A lysine reaches out from a strand of our target, a NUDIX domain-containing protein from Motilimonas, carrying a positive charge beside a patch of mostly hydrophobic side chains. A 64-residue helical minibinder lays its first helix across this patch.

The target sequence: MIGSIEVCCFRLQQGQLQLLISQRKTEPFINQYALIGGGIAPQQDQHLDDTVNRCLQQKTQLQPHYLEQVSSQADPHRDPRGWSVCFLYLAVFRPQQKVHANCKWVNVYDLLNSPVKLAFDHKALVETALNRLLNKSQYSSLPVYFLGASFTLPELQQCFESILQTQLPKAAFRRRLNRPEIMLETGEKDHSQNRPAKLYAMAAPKQLYFFDQLMKGSPTKALT

The starting binder: SNEALVDLLIASFADEVRRVRERFARRGKGPRDAAIQAELRRVFRRLGVSDALIERVLERMARQ

Here is the predicted structure of the unmutated complex.
Amino acid sequence: MIGSIEVCCFRLQQGQLQLLISQRKTEPFINQYALIGGGIAPQQDQHLDDTVNRCLQQKTQLQPHYLEQVSSQADPHRDPRGWSVCFLYLAVFRPQQKVHANCKWVNVYDLLNSPVKLAFDHKALVETALNRLLNKSQYSSLPVYFLGASFTLPELQQCFESILQTQLPKAAFRRRLNRPEIMLETGEKDHSQNRPAKLYAMAAPKQLYFFDQLMKGSPTKALT
Amino acid sequence: SNEALVDLLIASFADEVRRVRERFARRGKGPRDAAIQAELRRVFRRLGVSDALIERVLERMARQ
Repeated sequence: MIGSIEVCCFRLQQGQLQLLISQRKTEPFINQYALIGGGIAPQQDQHLDDTVNRCLQQKTQLQPHYLEQVSSQADPHRDPRGWSVCFLYLAVFRPQQKVHANCKWVNVYDLLNSPVKLAFDHKALVETALNRLLNKSQYSSLPVYFLGASFTLPELQQCFESILQTQLPKAAFRRRLNRPEIMLETGEKDHSQNRPAKLYAMAAPKQLYFFDQLMKGSPTKALT
Repeated sequence: SNEALVDLLIASFADEVRRVRERFARRGKGPRDAAIQAELRRVFRRLGVSDALIERVLERMARQ
């Protein structure tokens, strides 16, 4: 039985939710694109998170800002090499990280809405992880993990609106997110604009905050 | 202007493209020949590729 992990690596760049893919260098599916993943190494790994972090380091040289196991799948047909178990993860990365030359960031919706193929069952895995991300983003602070080490309130709101593909009422949004469990003022200001803006950072320890009600808004792609 | 998506399309359908090119090469036609281009458009349309992406893919492949 083959045991592996697969990681759906997400980032937000210029308002686009992007997925990291890499071109395979070995059979099966040589030259096709795939998720970041690899085999469990019992000699090196103590937990599946160790396997994920090792694979990310080896193949991308990236460190995730957020990591979550999404699901597991095991069947005899998902891998042509034989019966396999896959542990699916999602990972969130900060913007503008340099990636290995074999890796590409692609708009995840463009990938899913086209007939492009990924190796193995990876396109179905992307759908599963994306659904988890979008659902959790409606009721938790998960989108905050897409931001850099410090951020402004407009950047925070734009991040949520981009992930959720909706417009949110500013006052209600700020009341929901302005909590010491989520973020704190740094005491510094962003001077990139004419008027300085307060900079915030995630609260420590970093934990998801779960809201009492789902975030509500309207889709940015459609006017009603 | 989604160059990563074009790369994925080329990788996804490389065997189909190769088979078309081999068929027409036996008749002395090169990869930029209008007959090959027309056949590749038909193949990509059947596979569900949008017309805009088809033209971007064909442009990329013609630079080979």

Every structure here is a model, and every gain or loss in binding is computed rather than measured.

That lysine is the target's K104, and it starts out in a salt bridge with binder D7. Binder L8 nestles among the target's I21, Y33, L111 and V116, while binder L9, S12 and F13 line a target loop running from P115 to K117. Each round puts one or more mutations into the best design so far, which we'll call the template.

Round 1 is D7N, and this variant is predicted to lose much of its affinity for the target. Binder D7 both rests against the target's K104 and pairs with its charge. Asparagine has nearly the same shape but is neutral, and with it the binder has no reliable placement. That suggests the negative charge itself matters.

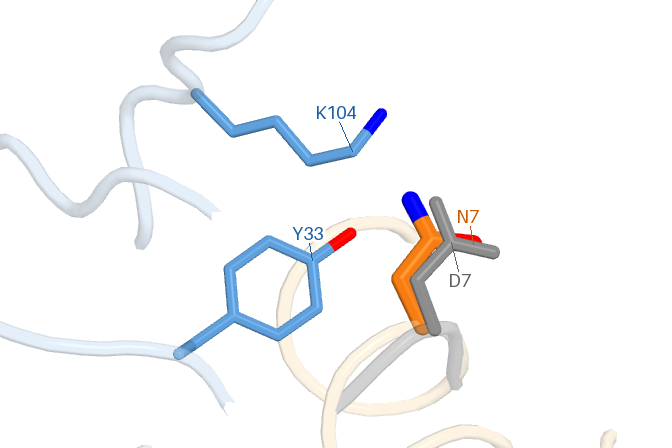
D7N overlaid on the template's pose near target Y33 and K104, with the old side chain gray, the new one orange and target residues blue. Each close-up shows one of several predicted models, with close polar atoms joined by dashes; the description keeps to bonds found in a majority of the models.

Round 2 tries L9P/F13W. Put simply, the pair makes the binder stick far less tightly in the model. Binder L9 had rested on target V116, and F13 on target P115 and K117, but now no dependable arrangement emerges. Proline inside a helix removes a backbone hydrogen bond, making it a natural suspect, though the bulky tryptophan could also be responsible.

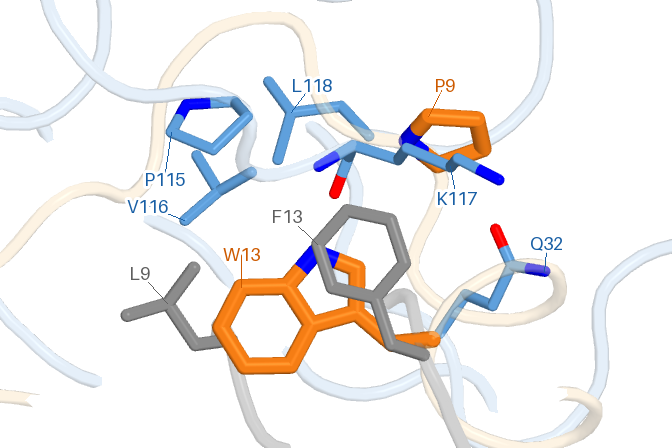
L9P/F13W overlaid on the template's pose beside target P115, V116 and K117.

In round 3, with A11L, predicted recognition of the target is poorer than in the template. Leucine sits against target Y33 just as alanine did, but elsewhere binder L8 loses target L111 and binder F13 loses target K117. The longer side chain may nudge the helix out of its seat.

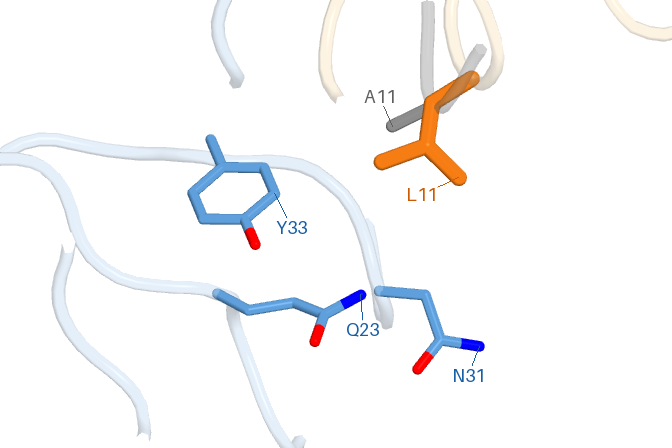
A11L with target Q23, N31 and Y33.

The round 4 variant, L9M/G48M, is expected to lose affinity. Where binder L9 sat firmly on target V116, methionine only grazes it and P115. In a binder loop, G48 had brushed target P115, and its replacement makes no lasting contact. Binder L47 does settle onto P115, but that apparently fails to compensate, and either mutation could carry the cost.

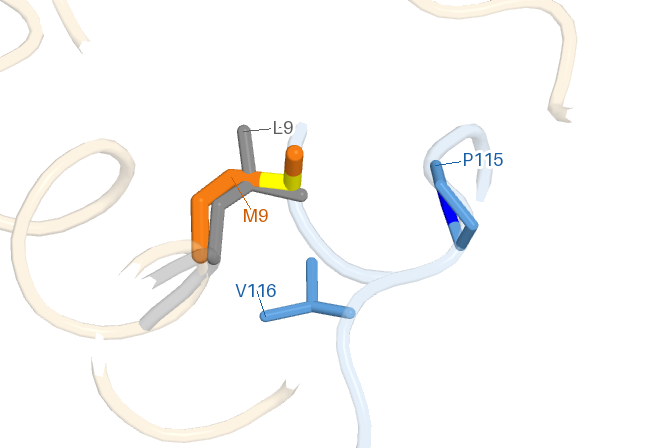
L9M beside target P115 and V116.

Round 5 brings D7R, which makes the modelled binder hold the target much less tightly. The partner of target K104 is now positive, and the complex has no trustworthy pose. Together with D7N, this points to a need for an acid here, since both neutralizing and reversing the charge are costly.

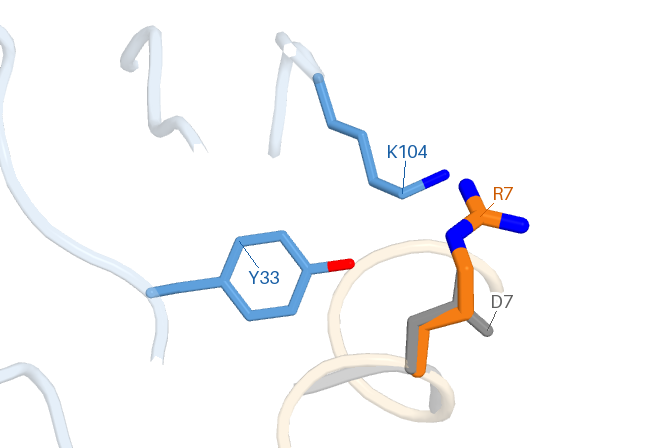
D7R overlaid on the template's pose near target Y33 and K104.

With A4I/L8T/F13Y/V49Y in round 6, computed recognition is far poorer, and the binder's position becomes uncertain. In the template, binder A4 lies on target V106, L8 fills the hydrophobic patch, F13 leans on the target loop and V49 skims target P115. A small, polar threonine seems a poor substitute for that leucine, but the four mutations can't be judged separately.

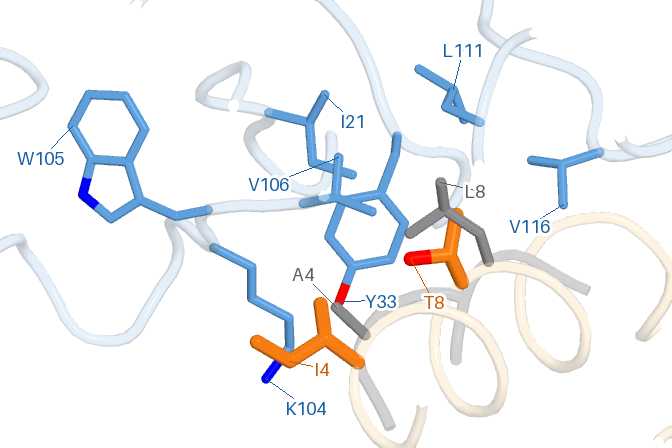
L8T and A4I among target I21, Y33, V106, L111 and V116.

Round 7's variant, L5N/V49I, is predicted to lose a great deal of affinity. Binder L5 had lain against target D110, with V49 at the fringe of target P115, and the variant finds no convincing fit. Asparagine is more polar than leucine and less suited to a helix, which may explain the loss, though V49I could contribute.

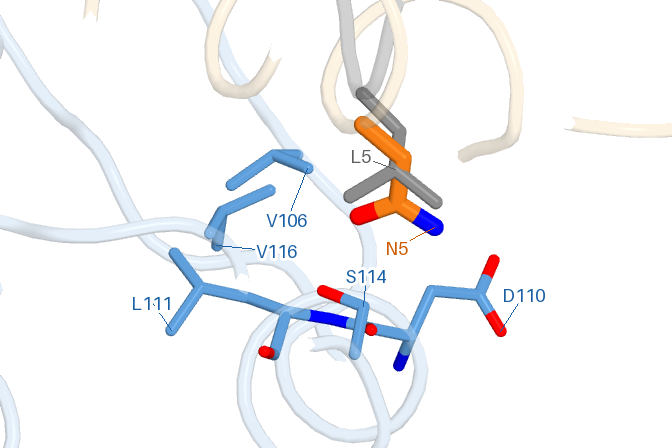
L5N overlaid on the template's pose near target V106, D110 and L111.

Round 8 tests G48W alone, and the prediction is a much weaker grip. Binder G48 makes only glancing contact with target P115, yet tryptophan leaves the binder without a clear docking position. Perhaps there is no room for the rings, or the binder's loop needs a backbone shape that comes easily only to glycine.

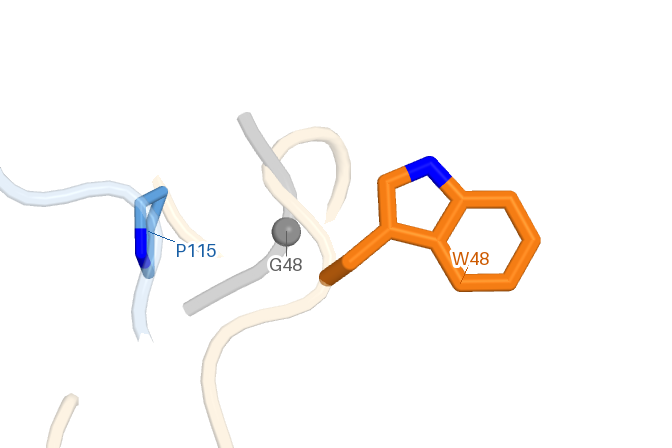
G48W overlaid on the template's pose next to target P115.

In round 9, S12G/F13D, modelled recognition falls far below the template's. Binder S12 had touched target K117 and hydrogen bonded to its backbone, while F13 covered target P115 and K117. Glycine removes the hydroxyl and aspartate removes the ring, and the pose becomes doubtful. An acid near a lysine might sound attractive, but it doesn't rescue this pair.

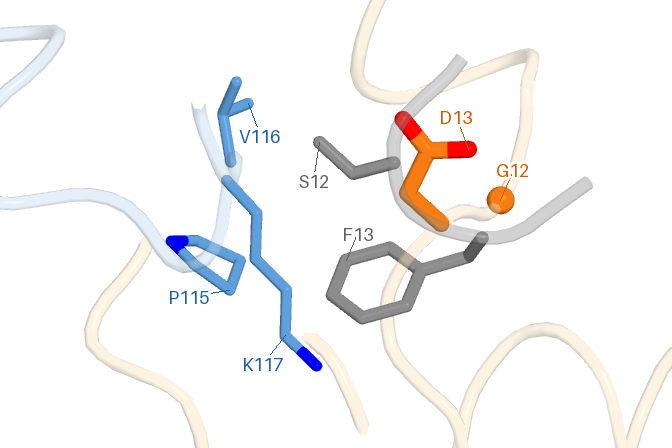
S12G/F13D beside target P115, V116 and K117.

The round 10 variant, A11V, is predicted to gain affinity. Valine keeps alanine's contact with target Y33 and also reaches target Q32. Given the result with leucine, this spot seems to have room for a compact branched side chain but less for a longer one. A11V joins the template.

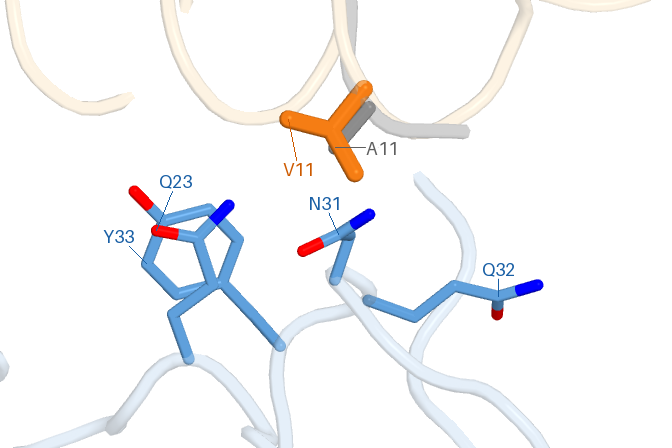
A11V with target N31, Q32 and Y33.

Round 11 combines A4Q/D7Y/E16L/L47E, and the binder is expected to stick far less tightly. Binder A4 had been seated on target V106, while E16 and L47 only brushed target K117 and P115, respectively. No credible pose remains. Giving up D7's salt bridge to target K104 could be enough, judging by the single mutations there, though the others may add to the damage.

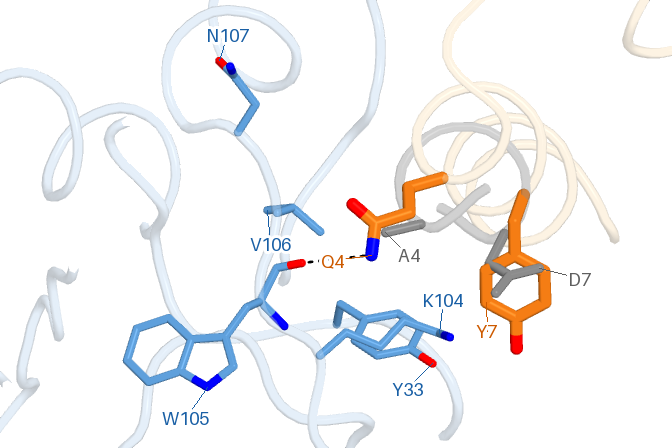
A4Q and D7Y near target Y33, K104 and V106.

For N2S/E16Y in round 12, predicted recognition is poorer. In this template, binder N2 and E16 lightly touch target D110 and K117, and neither replacement keeps a stable contact, although binder L47 gains one with target P115. These faint polar contacts may help a little, and E16Y also removes a negative charge near a lysine.

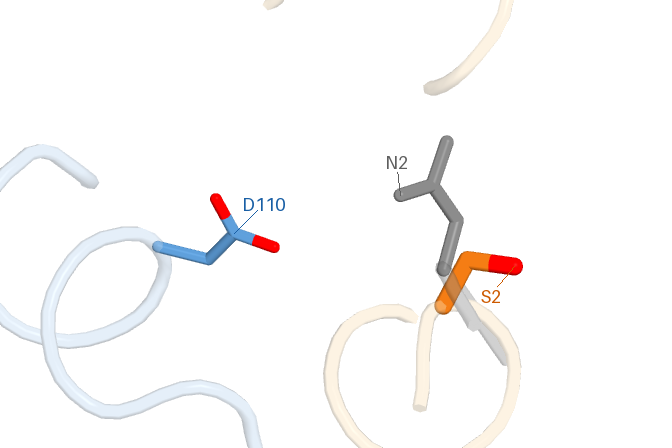
N2S next to target D110.

Round 13's N2F/L9Q/S12A/V49I variant is computed to lose much of the template's affinity. Binder N2 had skimmed target D110, L9 rested on target P115 and V116, V49 lay on P115, and S12 bonded to the target's K117 backbone. The variant has no dependable placement. Making position 9 polar and stripping the hydroxyl from position 12 are both plausible causes, but neither is tested alone.

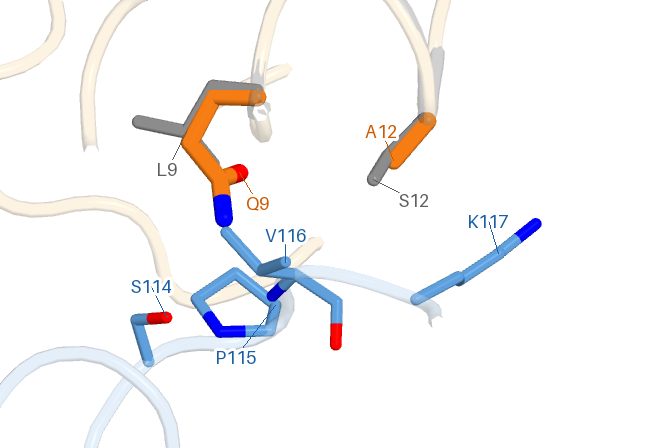
L9Q and S12A overlaid on the template's pose along target S114 to K117.

Round 14 tries V11A/F13Y. Put simply, the pair makes the binder stick more tightly in the model. Back at alanine, binder position 11 gives up target Q32 and keeps Y33. Tyrosine preserves phenylalanine's contacts with target P115 and K117 and adds a hydrogen bond to the P115 backbone, while binder L47 also comes to rest on that proline.

This variant is just the starting binder plus F13Y, and it beats a design that already beat the start. So the tyrosine earns the credit, probably through its hydroxyl, and its presence in round 6 was probably not the problem. This design becomes the template.

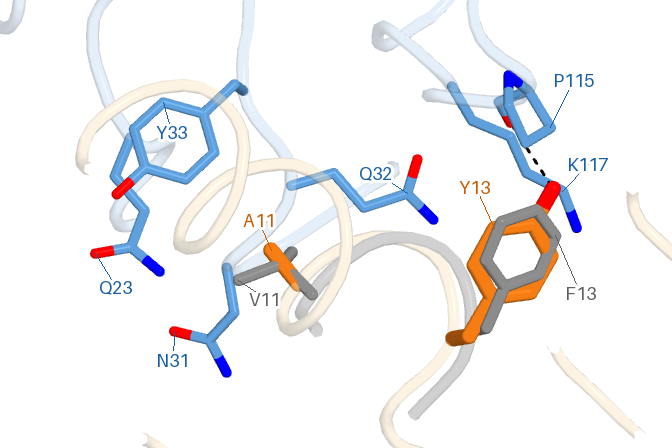
V11A/F13Y with target Q32, Y33, P115 and K117.

With L9D/Y13W in round 15, computed recognition is far poorer, and the binder has no well-defined seat. Aspartate puts a charge where binder L9 covered the target's nonpolar P115 and V116. Tryptophan lacks the hydroxyl that Y13 offers the P115 backbone. Either change could upset the hold on this loop.

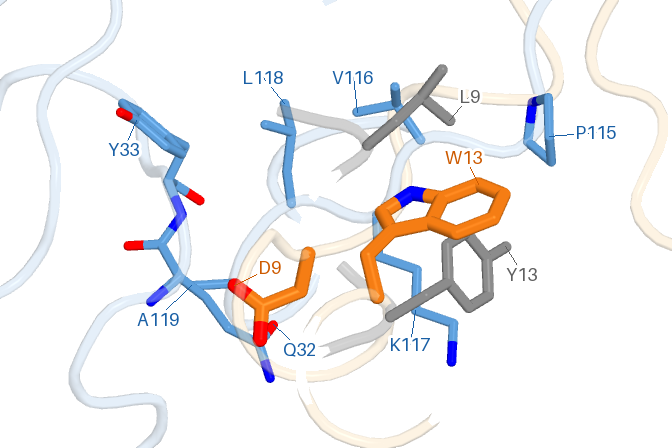
L9D/Y13W overlaid on the template's pose beside target P115, V116 and K117.

The round 16 variant, A14P/P31N/R56E/V57I, is predicted to gain affinity. None of these binder positions holds a lasting contact with the target, before or after. Elsewhere, binder S12 picks up target V116 and binder L47 lets go of target P115. The contacts don't really explain the gain, which may come from a subtle change in the binder's own fold. All four mutations enter the template together.

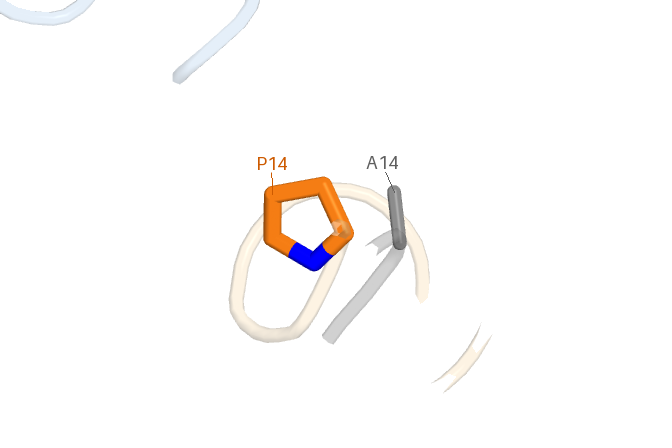
A14P, with no target residue close enough to be drawn.

Round 17 introduces A4E/S12M/Y13D/A25R, and the modelled grip is much weaker, with no reliable pose. Binder A4 had been tucked against target K104 and V106, while A25 had no steady part in the interface. S12M and Y13D replace both residues that hydrogen bond to the target loop's backbone, a likely contributor, though the blame can't be divided.

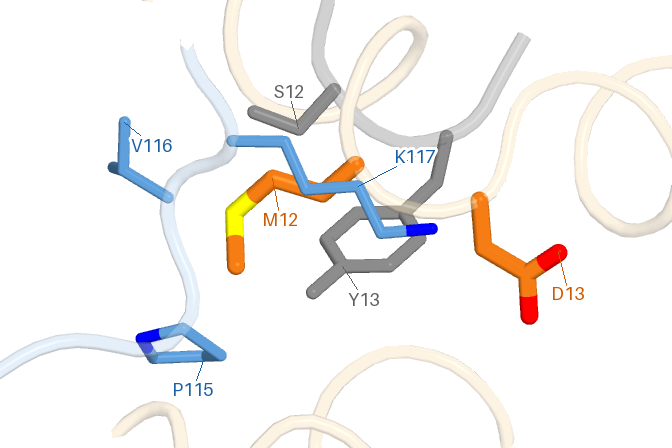
S12M and Y13D overlaid on the template's pose near target P115, V116 and K117.

In round 18, D7K/Y13F, predicted recognition is far poorer than in the template, and the binder's placement is again uncertain. Lysine puts a like charge opposite target K104, and phenylalanine gives up the hydrogen bond to target P115. Earlier templates docked with phenylalanine here, so the lost salt bridge is the likelier main cause.

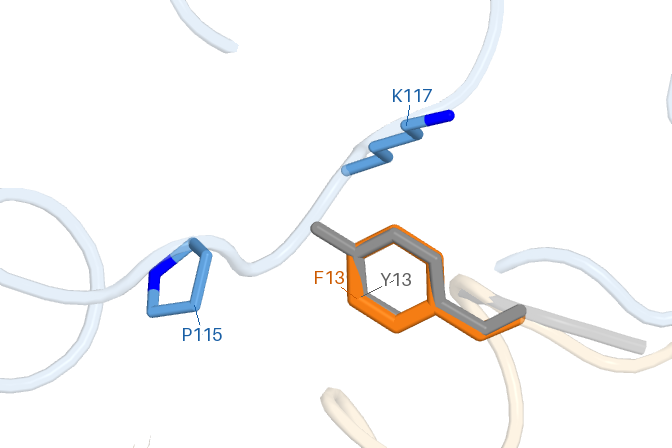
Y13F overlaid on the template's pose beside target P115 and K117.

The best design overall is the one from round 16, carrying F13Y/A14P/P31N/R56E/V57I relative to the start. It is predicted to bind far better than the starting binder, and its interface is modelled with confidence.

Its sequence: SNEALVDLLIASYPDEVRRVRERFARRGKGNRDAAIQAELRRVFRRLGVSDALIEEILERMARQ

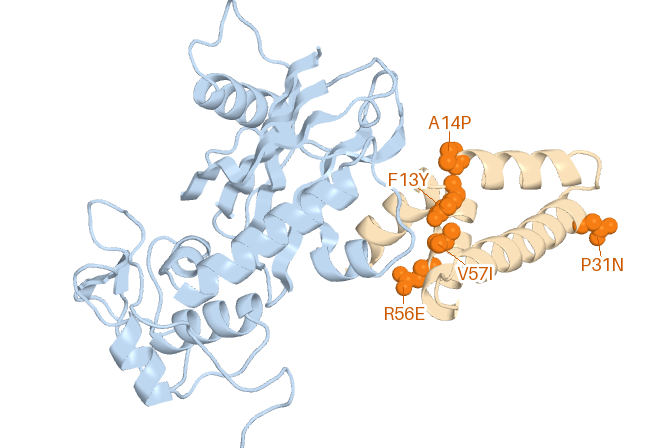
The whole final complex, with the target pale blue, the binder pale orange and side chains that differ from the start as orange spheres.

So what does this target want? The predictions favor a helix with aspartate at binder position 7, facing target K104. Every variant that replaces it fares far worse. Around it they favor nonpolar residues: alanine at 4 against target K104 and V106, leucine at 5 against D110, leucine at 8 in the patch formed by I21, Y33, V106, L111 and V116, and leucine at 9 over P115 and V116. Those positions were only changed in combination, so their individual preferences are less certain. Binder position 11, on target Y33, does best with something compact, alanine or valine.

Along the target's loop, the predictions favor side chains that both make close contact and hydrogen bond to the backbone: serine at binder position 12 for K117 and, with firmer evidence, tyrosine at 13 for P115. Binder V49 adds a nonpolar contact with that proline. The models argue against a neutral or positive residue at 7, leucine at 11, tryptophan in place of glycine at 48 and, more tentatively, proline or polar side chains in place of the first helix's contacting leucines.